Q: The target is the ATP-cone domain of Methanopyrus kandleri 2-phosphoglycerate kinase: RRIRVKSRHYEMPFSRGVLARSLTAIGVEPHKAYEIALKIKEELQDEGIEEISTDELADIIRTKLEEIDETLAERYELWRRIKKREE

The starting nanobody, numbered sequentially rather than by an antibody scheme, is: EVQLVESGGGLVQPGGSLRLSCAASGFLFRFFSFSWVRQAPGKGLEWIGRIWTNGRTKYNPSLQSLVTISRDNSKNTLYLQMNSLRAEDTATYYCARGAYAENFEMGYWGQGTTVTVSS

Structure prediction before any mutation:
């Protein structure tokens, strides 16, 4: 069963690889980045979620990072701001 | 639409206890952390504490003996239990999604519920 990720412009399948790459870009170790991505996917599937916005997903990611290391969550939020400005 | 609605405020005598609720809707509640914040009349905002998705809490050290934050994911509801209330605890109490100081999404606040501690 596939989770769809929506933005104002696009809709695409949830990708563990895409999520993991955004985490490695801010300094998360690759193995850990894939573990985080898998955990998020599993939790969404457990709740029966078939669709989620990019903004809500990003907020969930920040929350997971805060639980691990507040510095990572800060880097992620700065990364989000930069990416939104480039669009 | 993301909504947070506080309730349970009112008049309470010194030494009394009160439990505030924050009903959430329009988002995936279990995946977020929440904060309680208060504002006494004529004063700035004061952070009370935060609860994470796994139930871990952190409190303002000056308040930690008086307050307990809990959550019920099945009811999409956040709680603030306050004990041994004093006149200085008179304030409007707000719930917010995320960290008070670190929440870039500061627009997700409730309207507040007012607590008055008076004899």
């Amino acid at each position: 069963r596939r989770i769809r990720v929506k933005s104002r412009h696009y809709e695409m399948p949830f990708s563990r690889g895409v999520l993991a790459r955004s985490l490695t870009a801010i300094g998360v170790e690759p193995h850990k980045a894939y573990e985080i991505a898998l955990k998020i996917k599993e939790e969404l599937q457990d709740e029966g979620i078939e669709e989620i916005s990019t903004d809500e997903l990003a907020d969930i990611i920040r929350t997971k990072l805060e639980e691990i290391d507040e510095t990572l969550a800060e880097r992620y939020e700065l990364w989000r701001r930069i990416k939104k400005r480039e669009e | 639409e993301v909504q947070l609605v506080e309730s349970g405020g009112g008049l309470v005598q010194p030494g009394g206890s009160l439990r505030l609720s924050c009903a959430a809707s329009g988002f995936l509640f279990r995946f977020f952390s929440f904060s309680w914040v208060r504002q006494a009349p004529g004063k700035g905002l004061e952070w009370i504490g935060r609860i994470w998705t796994n139930g871990r809490t952190k409190y303002n050290p000056s308040l930690q003996s008086l307050v307990t934050i809990s959550r019920d994911n099945s009811k999409n509801t956040l709680y603030l239990q306050m004990n041994s209330l004093r006149a200085e605890d008179t304030a409007t109490y707000y719930c917010a999604r995320g960290a008070y100081a670190e929440n870039f999404e500061m627009g997700y606040w409730g309207q507040g519920t007012t607590v008055t501690v008076s004899s």

A: Every structure and outcome here is a computed prediction, not a measurement.

Q: The binder's Phe31, in CDR1, rests against target Glu43, Leu44, Glu47 and Ile60. Would p.Phe31Lys improve predicted binding?

A: No, it is a large setback. The variant cannot be placed reliably on the target. Lysine might suit the glutamates, but probably cannot replace the ring against nonpolar Leu44 and Ile60.

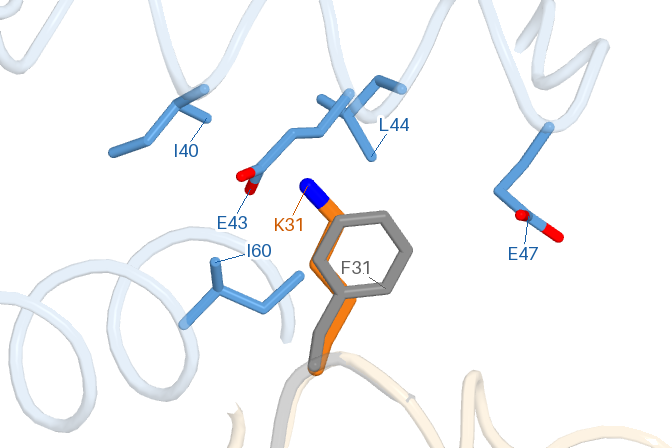
p.Phe31Lys overlaid on the earlier pose, with the old side chain gray, the new one orange, and target Glu43, Leu44, Glu47 and Ile60 blue. The close-ups each come from a single predicted structure, whose polar contacts are dashed; the text counts only contacts that most of the models share.

Q: Glu102, in CDR3, only grazes target Arg62. Is p.Glu102Asp predicted to strengthen or weaken binding?

A: Neither; it stays about the same. The shorter aspartate has no consistent partner, suggesting that the original contact matters little.

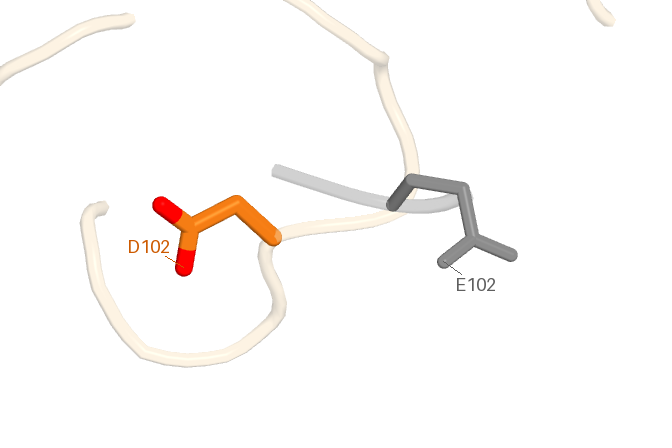
p.Glu102Asp, with no target residue near enough to show.

Q: CDR3's Ala99 makes no lasting target contact. Is p.Ala99Pro expected to bind worse?

A: No, about equally. Proline reaches target Arg62, but that contact apparently adds little.

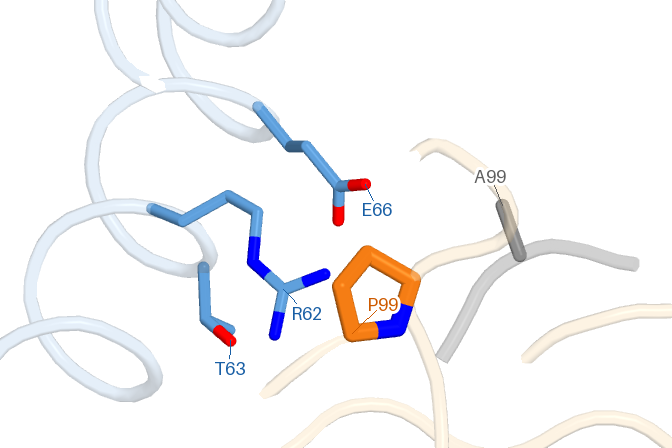
p.Ala99Pro beside target Arg62, Thr63 and Glu66.

Q: Assume p.Phe31Tyr is introduced, adding a hydroxyl to the ring that meets target Leu44 and Ile60. Is binding predicted to drop?

A: Yes, sharply, and no dependable binding arrangement emerges. The hydroxyl may crowd the site or be costly to bury.

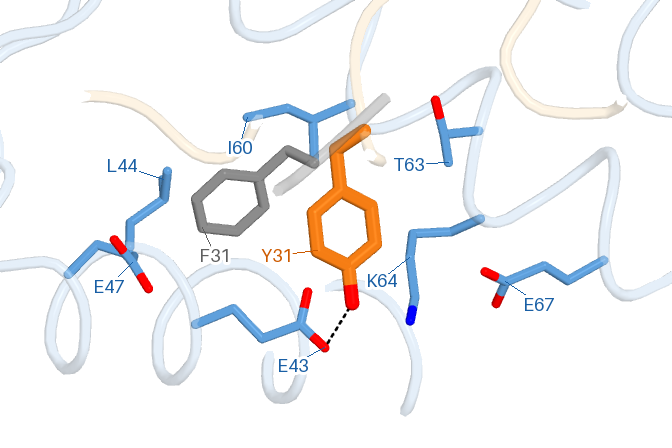
p.Phe31Tyr among target Glu43, Leu44, Glu47 and Ile60.

Q: Tyr100, in CDR3, has no regular partner on the target. Would switching to p.Tyr100Glu improve the prediction?

A: No, it's a lateral change. The glutamate lies near target Glu70, but the like charges seem tolerated here.

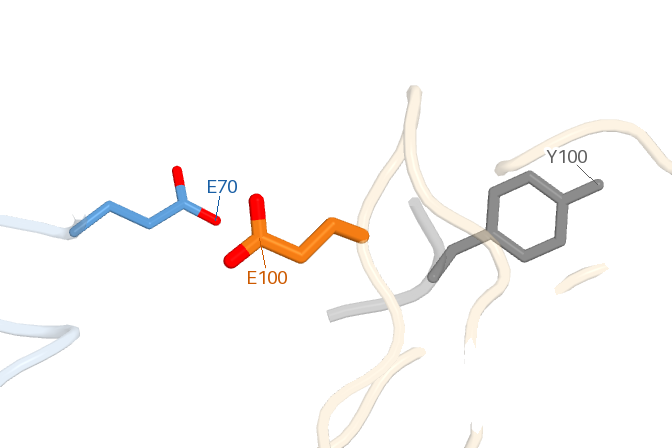
p.Tyr100Glu near target Glu70.

Q: Phe32, in CDR1, lies against target Asp59 and Ile60. Is p.Phe32Arg predicted to strengthen or weaken binding?

A: Predicted to weaken it, leaving the binder's position uncertain. Any attraction to Asp59 probably fails to repay the loss of the ring's fit against Ile60.

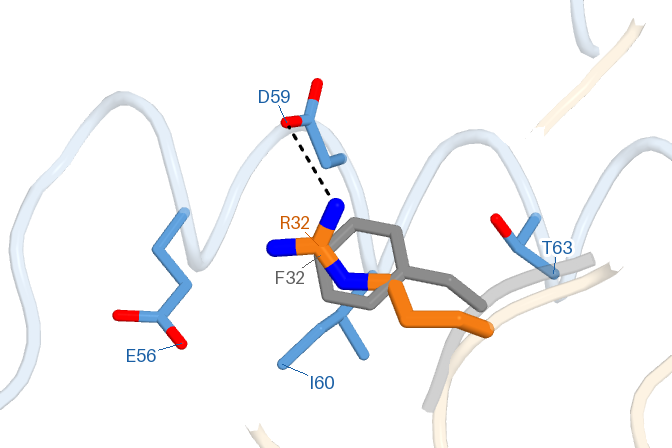
p.Phe32Arg with target Glu56, Asp59, Ile60 and Thr63.

Q: Thr53, in CDR2, touches target Glu67 and hydrogen-bonds to it through both backbone and side chain. Is p.Thr53Phe expected to bind worse?

A: Yes, far worse, with no trustworthy placement. Phenylalanine lacks threonine's hydroxyl, and its bulk may also disrupt the backbone bond.

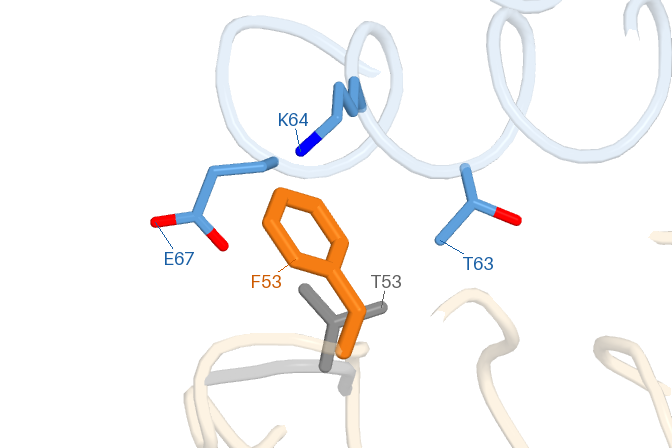
p.Thr53Phe beside target Thr63, Lys64 and Glu67.

Q: CDR2's Asn54 just brushes target Glu67. Assume p.Asn54Asp is introduced. Is binding predicted to drop?

A: No, it's predicted to rise, and this variant replaces the starting sequence as the working design. Aspartate makes no persistent target contact, so the contacts don't explain the gain.

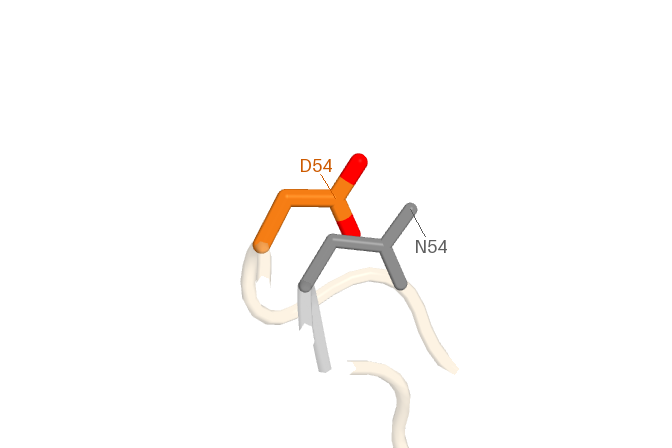
p.Asn54Asp, with no target residue close enough to draw.

Q: Histidine can form hydrogen bonds, as the binder's Thr53 does with target Glu67. Would p.Thr53His improve on the working design?

A: No, it is a large predicted setback, and the complex is left ill-defined. With both rings faring badly, this position probably needs threonine's small size or precise bonding geometry.

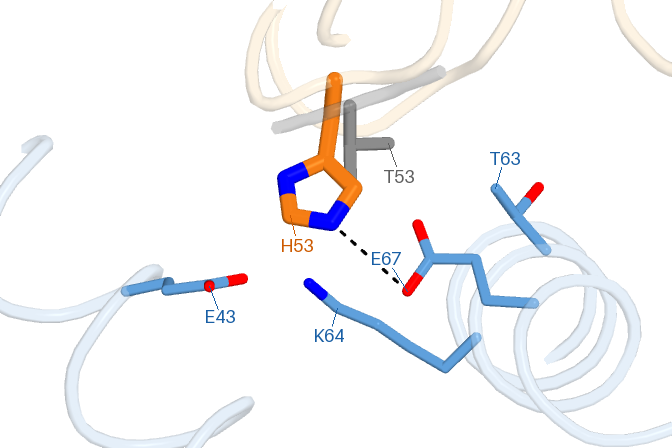
p.Thr53His with target Glu43, Thr63, Lys64 and Glu67.

Q: The substitution p.Phe32Trp enlarges the ring facing target Asp59 and Ile60. Is it predicted to strengthen or weaken binding?

A: To weaken it greatly. No convincing arrangement appears. As arginine also loses here, phenylalanine's size and shape seem to matter, beyond its being aromatic.

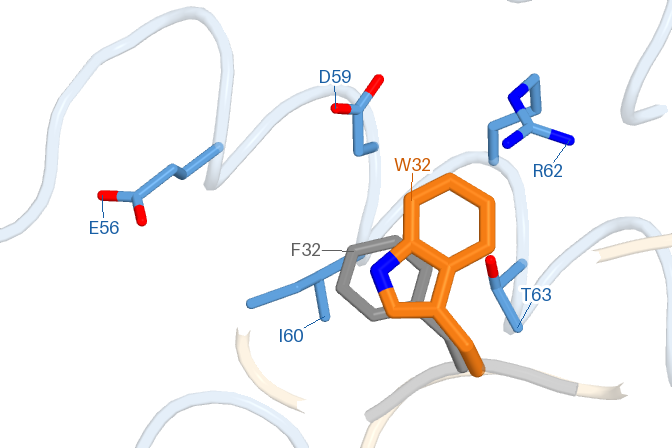
p.Phe32Trp near target Asp59, Ile60, Arg62 and Thr63.

Q: Arg97, in CDR3, forms a salt bridge with target Asp59. Is p.Arg97Leu expected to bind worse?

A: Yes, much worse, and where it sits is unclear. Leucine has no charge to pair with the aspartate, which likely explains the loss.

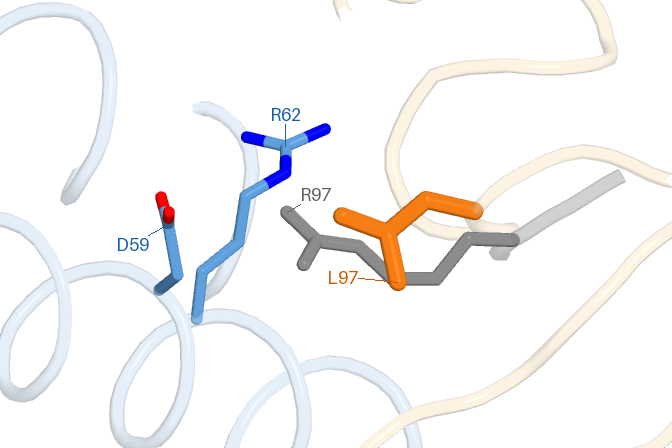
p.Arg97Leu with target Asp59 and Arg62.

Q: Leu28, in CDR1, nestles against target Ile49 and Glu56, with a backbone hydrogen bond to the latter. With p.Leu28Glu, is binding predicted to drop?

A: Yes, steeply, with no reliable placement. The substitution probably sacrifices nonpolar contact with Ile49 while bringing a repelling charge toward Glu56.

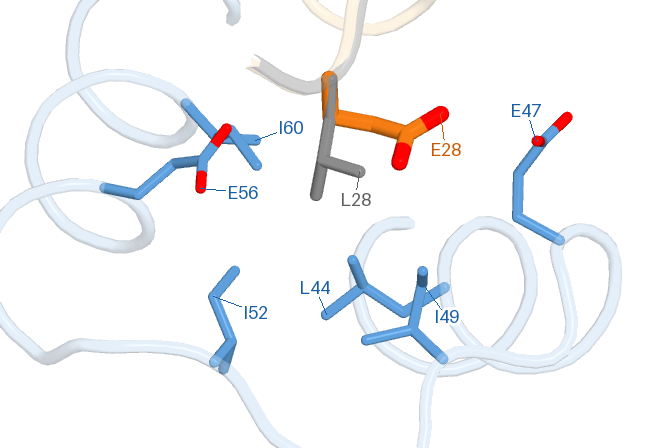
p.Leu28Glu overlaid on the earlier pose, among target Glu47, Ile49, Ile52 and Glu56.

Q: Its CDR1 neighbor Phe27 only skims target Glu56. Would p.Phe27Pro improve on the working design?

A: No, the prediction is a lateral change. Proline meets target Ile49 and the binder shifts. Its Leu28 gains contact with target Ile52, its Phe32 reaches target Glu56, and its Trp52 hydrogen-bonds to target Glu66. Meanwhile, Leu28 and Thr53 of the binder lose their backbone bonds, and Trp52 leaves target Glu67. The gains and losses may cancel.

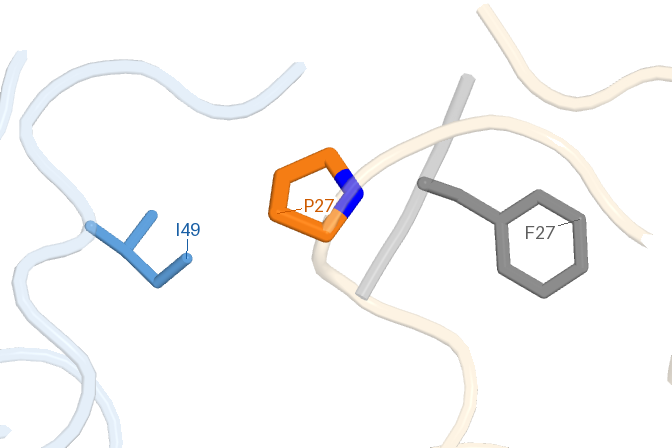
p.Phe27Pro near target Ile49, with the earlier binder overlaid on the new pose.

Q: Arg30, in CDR1, lies along target Glu47 and forms a salt bridge with it. Is p.Arg30Tyr predicted to strengthen or weaken binding?

A: To weaken it severely. The binding geometry becomes uncertain, plausibly because neutral tyrosine cannot preserve the charge pair.

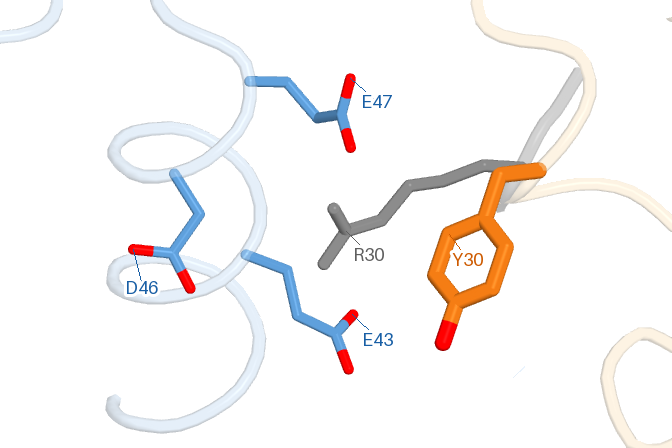
p.Arg30Tyr beside target Glu43, Asp46 and Glu47.

Q: The substitution p.Arg97Lys keeps the positive charge that pairs with target Asp59. Is this variant expected to bind worse?

A: Yes, worse, though less drastically than with leucine. Lysine holds no stable target contact, suggesting that the bridge needs arginine's reach or forked tip as well as its charge.

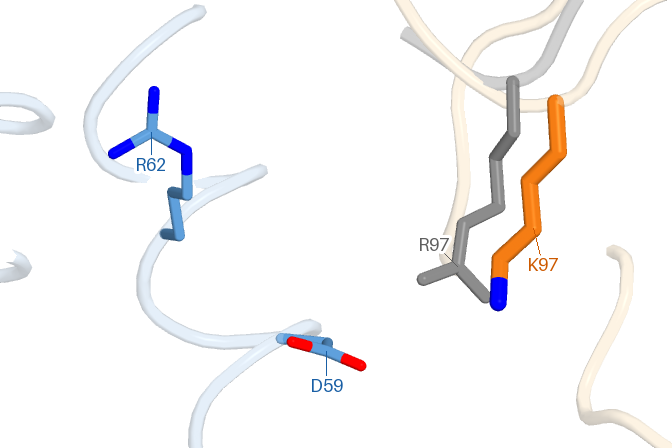
p.Arg97Lys with target Asp59 and Arg62.

Q: Assume p.Phe31Arg replaces the ring touching target Glu43, Leu44, Glu47 and Ile60. Is binding predicted to drop?

A: Yes, heavily, and the variant cannot be positioned with confidence. Together with lysine and tyrosine, this points to a snug site that prefers a wholly nonpolar side chain despite its acidic rim.

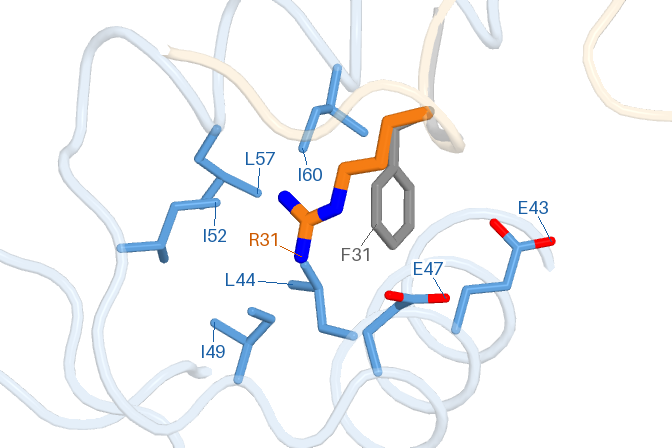
p.Phe31Arg overlaid on the earlier pose, among target Glu43, Leu44, Glu47 and Ile60.

Q: Trp52, in CDR2, leans on target Glu67. Would swapping the working design for the p.Trp52Arg variant improve predicted binding?

A: Yes, an improvement, and it is carried forward. Arginine keeps the Glu67 contact, while the binder shifts and its Arg50 loses a salt bridge to target Glu66. Positive charge may suit this acidic patch, but no new salt bridge appears, so the contacts alone don't explain the gain.

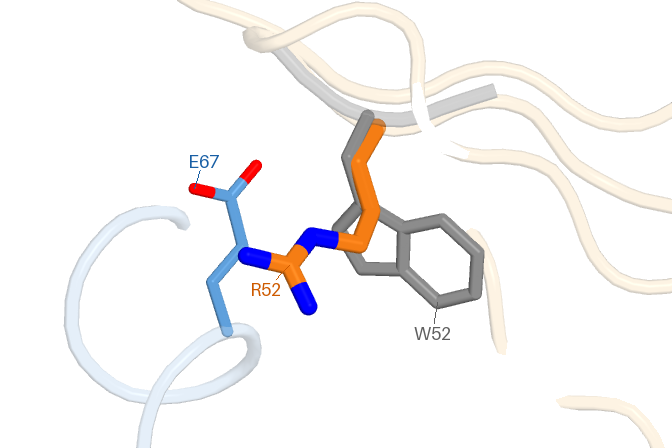
p.Trp52Arg beside target Glu67.

Q: Which design is best overall?

A: The one carrying p.Trp52Arg and p.Asn54Asp. It is predicted to bind far better than the start, with moderate confidence in its interface: EVQLVESGGGLVQPGGSLRLSCAASGFLFRFFSFSWVRQAPGKGLEWIGRIRTDGRTKYNPSLQSLVTISRDNSKNTLYLQMNSLRAEDTATYYCARGAYAENFEMGYWGQGTTVTVSS

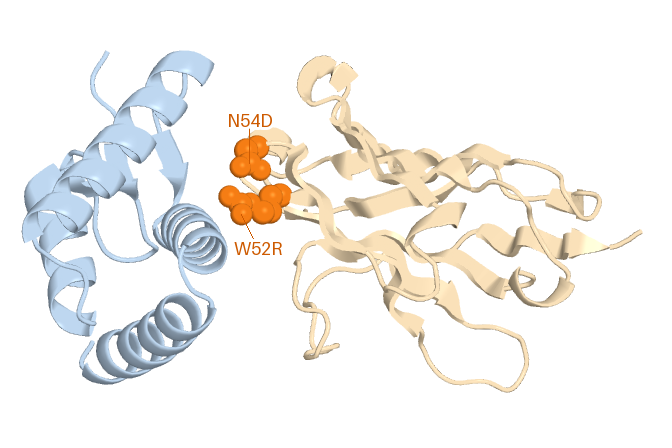
The final complex, with the target pale blue, the binder pale orange, and the side chains from p.Trp52Arg and p.Asn54Asp as orange spheres.

Q: What does this target want from a binder?

A: The predictions favor close-fitting nonpolar side chains and well-placed arginines against a mostly helical, acidic surface. In CDR1, that means Leu28 against target Ile49, Phe31 against target Leu44 and Ile60, and Phe32 against target Asp59 and Ile60. The binder's Arg30 and Arg97 supply salt bridges to target Glu47 and Asp59, respectively. In CDR2, the predictions favor small, hydrogen-bonding Thr53 and positive Arg52 at target Glu67, plus Asp54 for reasons that remain unclear.

Binder positions 27, 99, 100 and 102 tolerate the substitutions tried without benefiting. The predictions argue against charges at binder positions 28, 31 and 32, larger rings in place of Phe31 or Phe32, rings at 53, and giving up Arg30 or Arg97, even for lysine at 97.